# Editing an antibody against a DUF2267 protein

Target, a DUF2267 domain-containing protein from Thermodesulfobacteriota: MSRQHSFTRIENDLLPAFRLKLGLAESTEDVRKFFGYAMADLLSKVFEGRFPAAYEDLTLAPVDDKGFAASTRLQEFPEFEAMWTASDLSAIIGRFAGVAVNRYRHLEKNPDKTESKMYPTPDRVGQGRQP

Starting antibody Fv: VH: EVQLVQSGAEVKKPGSSVKVSCKASGGTSDYVSYSWVRQAPGQGLEWMGGIILVDGTTNYAQKFQGRVTITADESTSTAYMELSSLRSEDTAVYYCARLEVLDELTELISWGQGTLVTVSS VL: NFMLTQPHSVSESPGKTVTISCTRSSGSIRPGQLYWYQQRPGSAPTTVIYRYDQRESGVPDRFSGSIDSSSNSASLTISGLKTEDEADYYCQSYDFNRSTRVFGGGTKLTVL

The two are predicted to dock like this:
Amino acid sequence: MSRQHSFTRIENDLLPAFRLKLGLAESTEDVRKFFGYAMADLLSKVFEGRFPAAYEDLTLAPVDDKGFAASTRLQEFPEFEAMWTASDLSAIIGRFAGVAVNRYRHLEKNPDKTESKMYPTPDRVGQGRQP
Amino acid sequence: EVQLVQSGAEVKKPGSSVKVSCKASGGTSDYVSYSWVRQAPGQGLEWMGGIILVDGTTNYAQKFQGRVTITADESTSTAYMELSSLRSEDTAVYYCARLEVLDELTELISWGQGTLVTVSS
Amino acid sequence: NFMLTQPHSVSESPGKTVTISCTRSSGSIRPGQLYWYQQRPGSAPTTVIYRYDQRESGVPDRFSGSIDSSSNSASLTISGLKTEDEADYYCQSYDFNRSTRVFGGGTKLTVL
């Protein structure tokens, strides 16, 4: 009797660091990039390197119901197709996308002003920023 | 070899609900999903929705969103489909299909025998 | 949203070859999550092809599947046609954006 295989251990390993990195994002472009790299890392771990994942393979799409889009080459990868409809992979990617879309929308509504970034106040108490 | 046995035919009145079961025997995979597919008399196959067994994730065709509920009980190897607010156009044979992904991406898709649901006043 | 279009009916003589097409209306046809089902009169469907060209266990090798990217279509080919092949044939694909499955309209194969 086979047991269902779950990818939640990989999710648990990656999601906390991803949330922290999103908190350091300074722009919606940062959020898009951080999502792409986190998903490339996730895909590499799930498929154990059998798919050469790149940051373009899962891209944030905040206006879409899913919150993300998948590249043609990923969608044509047989293991991705098989796991998408028979494992928890789709739910896990959806959770990462949901967290990222929430951060994206926050930054979209509360953008840093270009002037404040160009001329920082000397007495401002800054937190560490992720490069 | 996986065999799927569905519950028996049902006659329902408009406005009521029906719950069809689909019991699997013989499965051996870690990766399983079920689909529910219906076929009205003289018509083609229509996908209603499905469930991914490992985490219970469900997806429904937009046409049935809000009226259909798909569940599974792994302890009894049984999937269920419940359709509410029945109408005469819901008269159809309802099929379950079970997708199993095996080693090296071999897929086994098994079908139940079908369950006739007749909705009439 | 996309649709899968199949011819309504095809017919051919025993021993000959038929091809049933399945054309996707928008977006590229995908090799993964592409299936062919056979449904004989009065019976439940059975699976013929998975992942566009892989035969399900027990399916004779005279059944084959293919994809043509230029016409955005999949095809089921049946060679050495036998009278027991008379059935309805359905293609199915996956709509990634909606997380749903889409059936073609079905093709009635008559063996004369």
């Amino acid at each position: 009797m086979s047991r269902q295989h779950s990818f939640t251990r990989i999710e648990n390993d990656l999601l906390p660091a991803f949330r922290l990195k999103l908190g350091l994002a300074e722009s919606t472009e940062d959020v898009r990039k951080f999502f792409g790299y986190a998903m490339a890392d996730l895909l590499s771990k799930v498929f154990e390197g059998r798919f050469p994942a790149a940051y373009e393979d899962l891209t944030l799409a905040p206006v879409d119901d899913k919150g993300f889009a998948a590249s043609t080459r990923l969608q044509e990868f047989p293991e991705f197709e098989a796991m998408w409809t028979a494992s928890d992979l789709s739910a896990i990617i959806g959770r990462f996308a949901g967290v990222a879309v929430n951060r994206y929308r926050h930054l979209e509504k509360n953008p840093d002003k270009t002037e404040s970034k160009m001329y920082p106040t000397p007495d401002r108490v800054g937190q560490g920023r992720q490069p | 070899e996986v065999q799927l046995v569905q519950s028996g035919a049902e006659v329902k009145k408009p406005g009521s609900s029906v719950k069809v079961s689909c019991k699997a025997s013989g499965g051996t995979s870690d990766y399983v999903s079920y689909s529910w597919v219906r076929q009205a008399p003289g018509q083609g196959l229509e996908w209603m929705g499905g469930i991914i067994l490992v985490d219970g994730t469900t997806n429904y065709a937009q046409k049935f969103q809000g009226r259909v509920t798909i569940t599974a009980d792994e302890s009894t190897s049984t999937a269920y489909m419940e359709l509410s607010s029945l109408r005469s156009e819901d008269t159809a044979v309802y099929y379950c299909a079970r997708l199993e992904v095996l080693d090296e991406l071999t897929e086994l898709i098994s079908w139940g025998q079908g369950t006739l649901v007749t909705v009439s006043s | 949203n996309f649709m899968l279009t199949q011819p309504h009916s095809v017919s051919e003589s025993p021993g000959k070859t038929v091809t049933i097409s399945c054309t996707r209306s928008s977006g590229s046809i995908r090799p993964g999550q592409l299936y062919w089902y056979q449904q004989r009169p009065g019976s439940a469907p059975t699976t013929v092809i998975y992942r566009y060209d892989q035969r399900e266990s027990g399916v004779p090798d005279r059944f084959s599947g293919s994809i043509d990217s230029s016409s955005n279509s999949a095809s089921l080919t049946i060679s050495g046609l036998k009278t027991e092949d008379e059935a309805d044939y359905y293609c199915q694909s996956y709509d990634f954006n909606r997380s749903t499955r889409v059936f073609g309209g079905g093709t009635k194969l008559t063996v004369l």

The site is a largely helical stretch of the target from K66 to A91, together with its N-terminus. It mixes nonpolar side chains (F80, M83, W84) with acidic ones (E76, E81, D88).

Target residues have no prefix. Antibody residues carry H: (heavy) or L: (light), numbered sequentially along each chain. Every structure and binding effect here is computed, not measured. Each mutant is built on the current lead, initially the starting design.

## L:S99R

Is L:S99R an improvement or a regression in binding?

Prediction: A large regression. In CDR-L3, serine hydrogen-bonds to K66, whereas arginine only grazes K66, F68, W84 and S90. A long cation probably sits poorly beside that lysine.

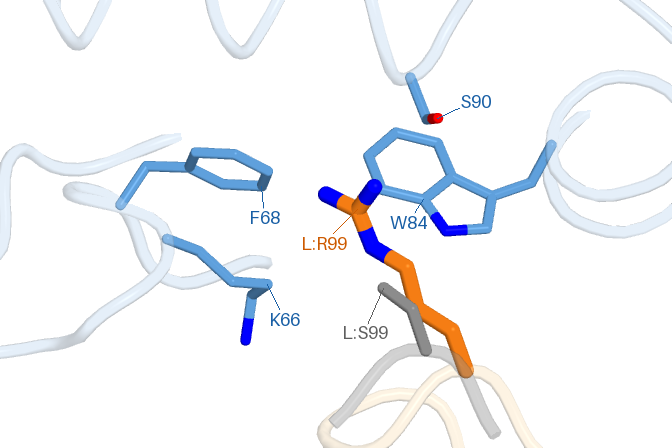
L:S99R near K66 and W84, with the old side chain gray, the new one orange and target residues blue. Here and below, any dashes link polar atoms that lie close in one sampled model; a bond that most other predictions lack is treated as absent in the text.

## H:V54Q and L:R101L

Is the H:V54Q, L:R101L mutant a weaker or stronger partner?

Prediction: Apparently neither. In CDR-H2, glutamine still rests against Q4, S87 and D88, trading valine's backbone hydrogen bond to Q4 for bonds to the target backbone at H5 and D88. In CDR-L3, leucine gives up only a faint touch on T85.

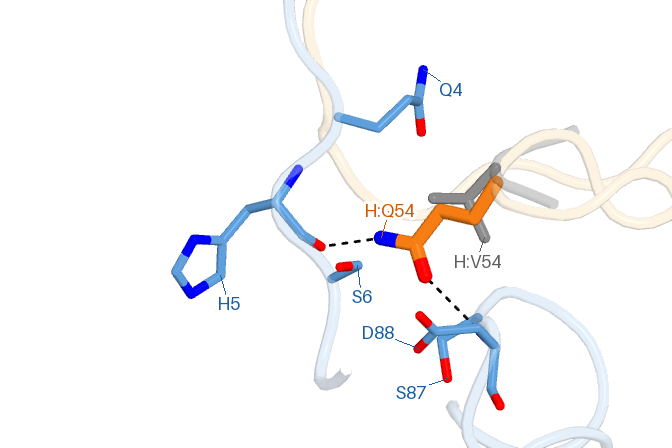
H:V54Q with target Q4, H5, S87 and D88.

## H:Y31I

Could H:Y31I cost the binder some grip?

Prediction: No, the grip stays about as before. This CDR-H1 position keeps target H5, M83 and A86 but loses S87, while H:V101 loses A82. The aromatic ring seems dispensable.

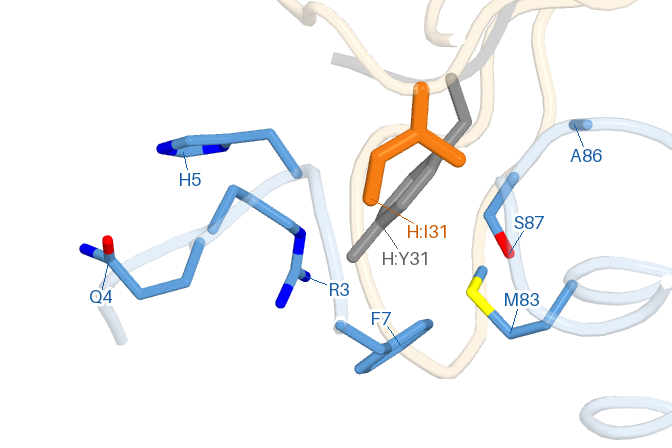
H:Y31I with target H5, M83, A86 and S87.

## H:T28S and H:D55Y

What's the binding verdict on H:T28S with H:D55Y?

Prediction: Unfavorable, with much weaker binding. Beforehand, H:T28 in CDR-H1 has no stable contact and H:D55 in CDR-H2 lies against D88. The mutant cannot be placed reliably, so contacts cannot explain the loss.

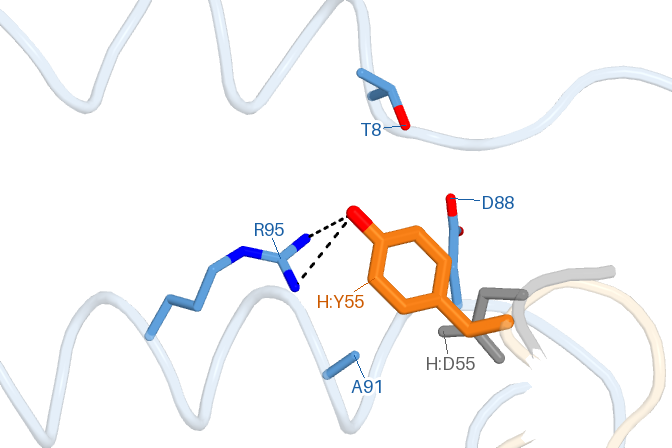
H:D55Y near D88, A91 and R95.

## H:Y31K and L:Y94F

A colleague thinks H:Y31K with L:Y94F binds more poorly. Do you agree?

Prediction: No, it binds more strongly and becomes the current lead. Lysine keeps only the M83 contact. In CDR-L3, phenylalanine loses the hydrogen bond to W84 but packs against E81 as well as W84 and T85. Meanwhile L:R30 reaches E76 and L:S99 bonds to W84. The light chain may fit better, though neither edit can take sole credit.

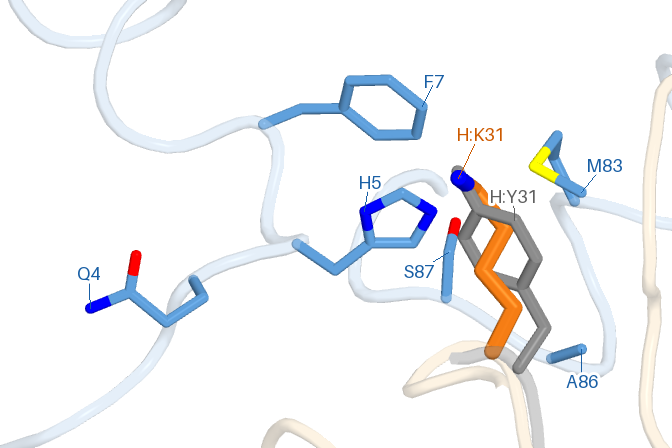
H:Y31K with target H5, M83 and A86.

## H:I52M, H:L99W and L:R30T

Do H:I52M, H:L99W and L:R30T make a weaker binder?

Prediction: Yes, far weaker. In the lead, H:I52 in CDR-H2 covers T85 to S87, H:L99 in CDR-H3 skims T85 and A86, and L:R30 in CDR-L1 forms a salt bridge with E81. Losing that bridge may matter, but no dependable model of the complex emerges.

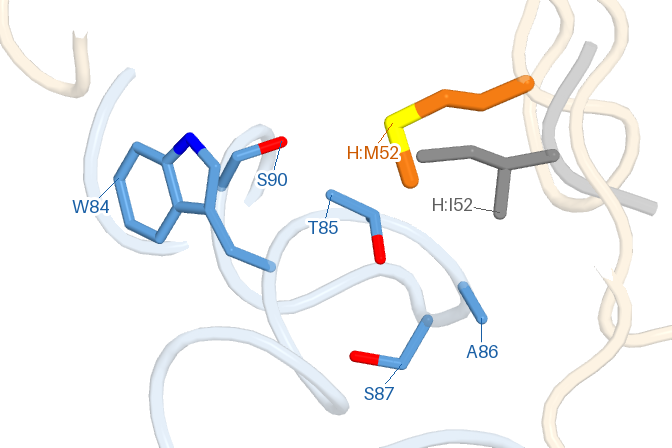
H:I52M near T85, A86 and S87.

## H:V32L, H:V54Y and H:L99Y

Are H:V32L, H:V54Y and H:L99Y together an improvement or a regression?

Prediction: A regression. H:L32 preserves CDR-H1's backbone bond to A86. H:Y54 keeps D88 but exchanges S6 and S87 for target H5, and H:Y99 loses leucine's light contacts. Despite gains elsewhere, the larger side chains may fit less well.

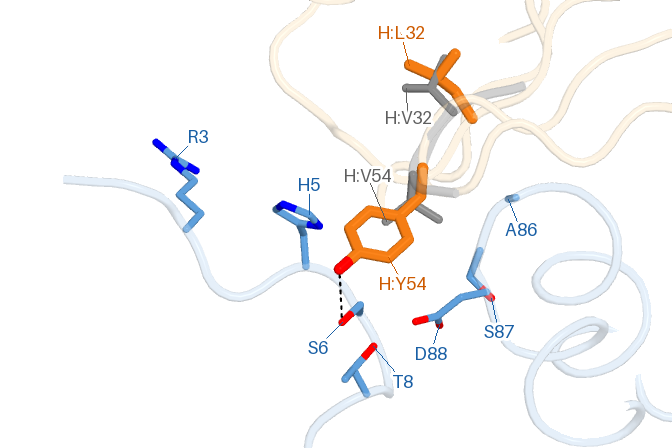
H:V54Y and H:V32L with target H5, A86 and D88.

## H:L99I, L:N97D and L:S99K

Do H:L99I, L:N97D and L:S99K give a weaker or stronger partner?

Prediction: Much weaker, it appears. In the lead, H:L99 hardly meets the target, while L:N97 hydrogen-bonds to K66 and L:S99 to W84. The mutant's placement is uncertain, but the result echoes L:S99R, hinting that long cations are unwelcome there.

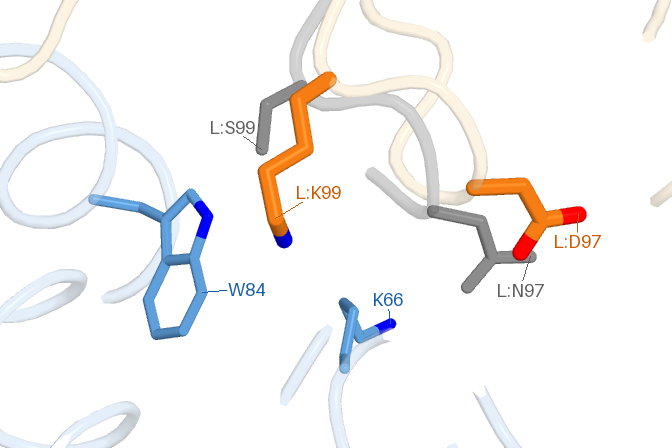
L:S99K and L:N97D near K66 and W84, overlaid on the earlier design's pose.

## L:Y52H

Could L:Y52H loosen the binder's hold?

Prediction: No, it holds about as before. Neither residue makes lasting target contact from this CDR-L2 position. Indirect changes may balance out: L:Q33 gains a bond to the E81 backbone, while L:R30 loses E76 and L:F94 loses E81.

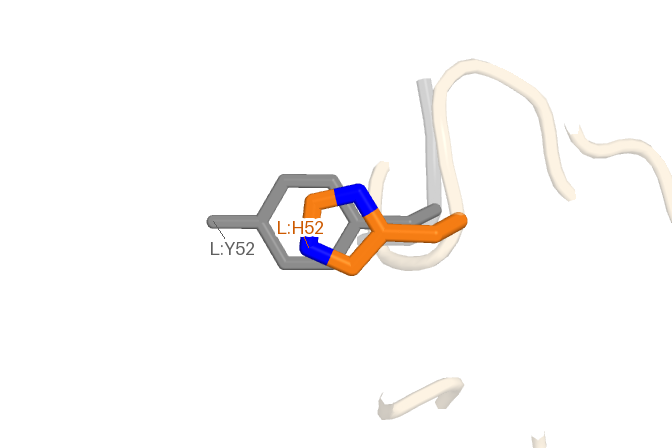
L:Y52H, with no target residue near enough to draw.

## H:K31M and H:I52T

What's the verdict on H:K31M with H:I52T?

Prediction: Unfavorable, with weaker binding. Methionine extends beyond M83 to target R3, H5 and A86. Threonine retains isoleucine's packing partners and bonds to the T85 backbone, but H:S33 loses its own bond there and H:V101 leaves M83. The new contacts may displace more useful ones.

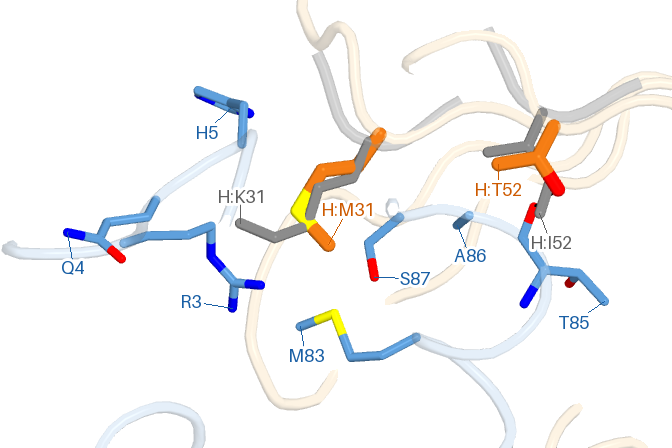
H:K31M and H:I52T near R3, M83, T85 and A86.

## L:R30N

Is my colleague right that the L:R30N mutant binds more poorly?

Prediction: Yes, far more poorly. Arginine lies along Q75 and E76 and pairs with E81. Asparagine hydrogen-bonds to E81 and the Q75 backbone, but offers no charge. H:E104 also ends up near the like-charged E79. This acidic patch seems to want a long cation.

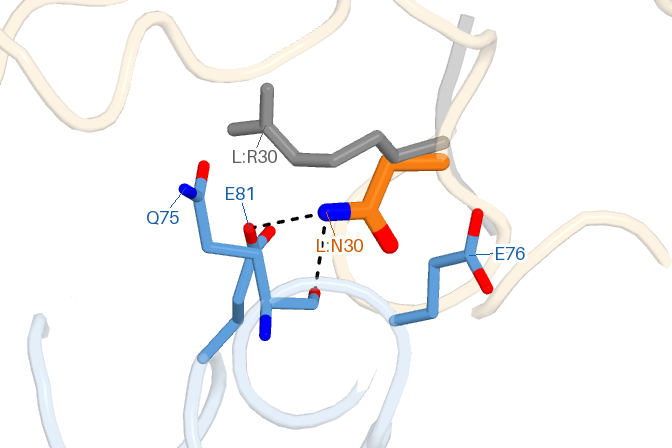
L:R30N near Q75, E76 and E81.

## H:D30E and H:V101R

Do H:D30E and H:V101R weaken binding?

Prediction: Yes, greatly. In CDR-H1, glutamate swaps contact with target H5 for a salt bridge to R3. In CDR-H3, arginine merely brushes A82 and M83, where valine packs. The binder shifts, losing the H:S33 bond to T85 and the H:K31 contact with M83. A bulky charge plausibly disrupts this nonpolar spot.

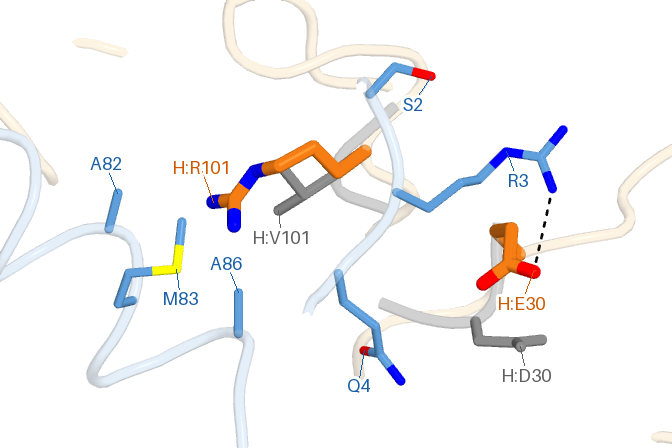
H:D30E and H:V101R near R3, A82 and M83, with the old binder overlaid on the new pose.

## L:L34V

Is L:L34V an improvement or a regression over the current lead?

Prediction: An improvement, and it is carried forward. Neither side chain steadily touches the target, so contacts do not explain the gain. Valine might subtly alter how CDR-L1 sits.

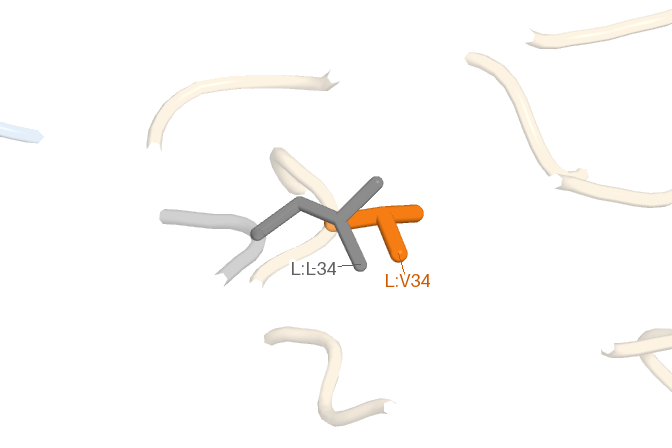
L:L34V, with no target residue near enough to draw.

## L:P31L, L:Y52H and L:F94Y

Do L:P31L, L:Y52H and L:F94Y give a weaker or stronger partner?

Prediction: Stronger, it appears, and this becomes the current lead. In CDR-L1, leucine adds T72 to proline's Q75 contact. L:H52 stays off the target, the restored L:Y94 packs as phenylalanine does, and L:S99 loses its W84 bond. Leucine's reach is a plausible cause, but no mutant isolates it.

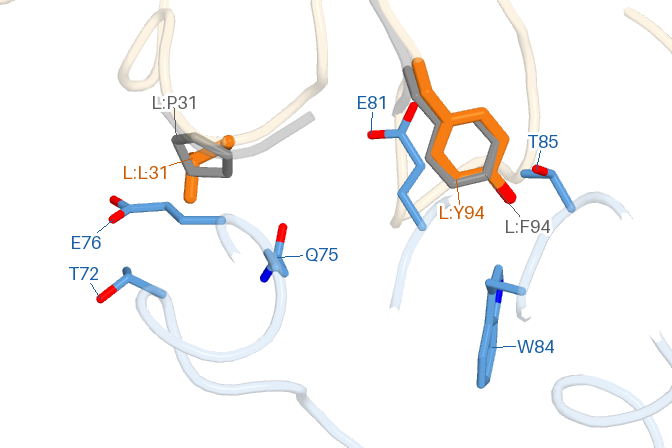
L:F94Y and L:P31L near T72, Q75, E81 and W84.

## H:I52V and H:L99I

Could H:I52V with H:L99I cost some grip?

Prediction: No, the grip is much the same. Valine keeps A86 and S87 but loses T85, H:I99 drops a marginal A86 contact, and L:R101 loses a hydrogen bond to T85. Modest aliphatic swaps seem tolerated here.

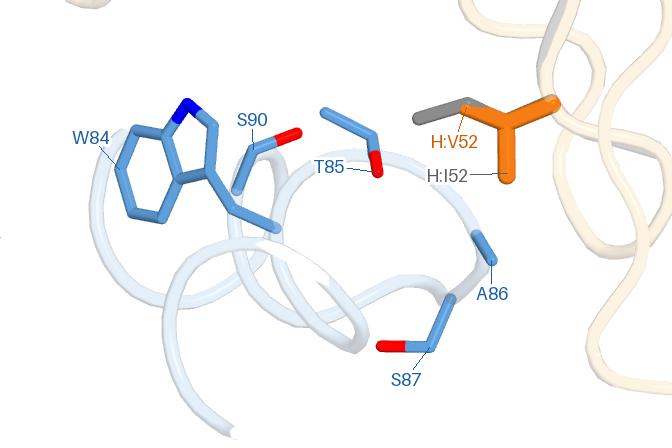
H:I52V near T85, A86 and S87.

## H:D55I

What's the binding verdict on H:D55I?

Prediction: Indifferent, with no real change. Isoleucine keeps D88 and adds A91. Removing an acid beside another acid might be expected to help, yet the charge seems to matter little.

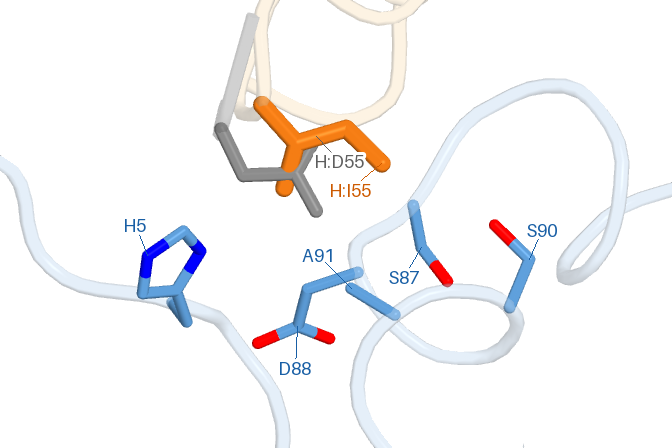
H:D55I near D88 and A91.

## H:D55H and L:Y94T

My colleague expects poorer binding from H:D55H with L:Y94T. Would you agree?

Prediction: Yes, binding is far poorer. Histidine touches D88 and A91, as the tolerated isoleucine does. Threonine hydrogen-bonds to E81 but abandons W84 and T85, while the bonds from L:S99 to K66 and L:R101 to T85 disappear. The missing ring is the likelier cause, though untested alone.

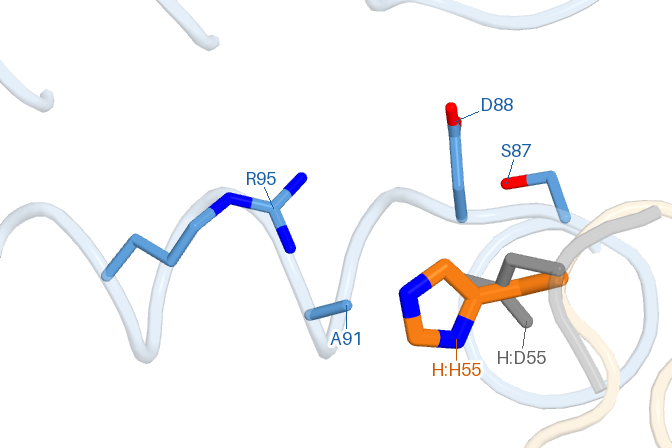
H:D55H near D88, A91 and R95.

## The final design and what the target wants

The best design comes from the L:P31L, L:Y52H, L:F94Y mutant and is predicted to bind far better than the start. Its net edits are H:Y31K, L:P31L, L:L34V and L:Y52H.

Final sequence: VH: EVQLVQSGAEVKKPGSSVKVSCKASGGTSDKVSYSWVRQAPGQGLEWMGGIILVDGTTNYAQKFQGRVTITADESTSTAYMELSSLRSEDTAVYYCARLEVLDELTELISWGQGTLVTVSS VL: NFMLTQPHSVSESPGKTVTISCTRSSGSIRLGQVYWYQQRPGSAPTTVIYRHDQRESGVPDRFSGSIDSSSNSASLTISGLKTEDEADYYCQSYDFNRSTRVFGGGTKLTVL

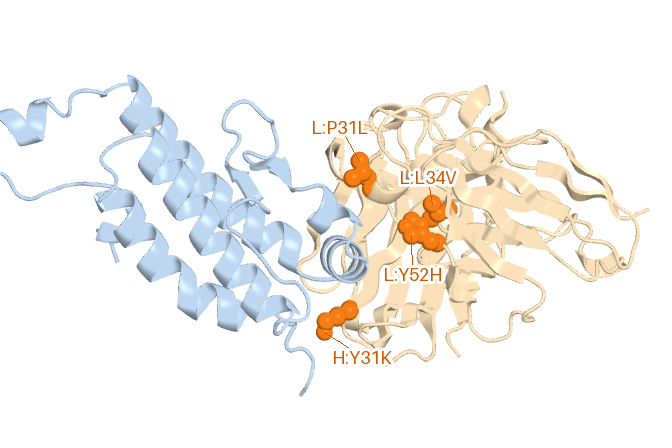
The final complex, target pale blue and binder pale orange, with side chains that differ from the start as orange spheres.

On the light chain, the predictions favor a long cation at L:30 for the acidic patch, where its final salt bridge is with E76. They also favor an aromatic ring at L:94 against E81, W84 and T85, a small polar residue at L:99, valine at L:34 and, less certainly, leucine at L:31. L:F96, never edited, packs broadly around F68, F80 and W84.

On the heavy chain, they favor keeping aliphatic residues at H:52, over T85 to S87, and H:101, against A82 and M83. H:V32 and H:S33 hold the target backbone, and H:E104 pairs with R50. Positions H:31, H:54 and H:55 tolerate some variety.

The predictions argue against neutralizing L:R30 or putting arginine at L:99. From combined edits, they also caution against shrinking L:94, placing arginine at H:101, or adding large aromatics at H:54, H:55 and H:99.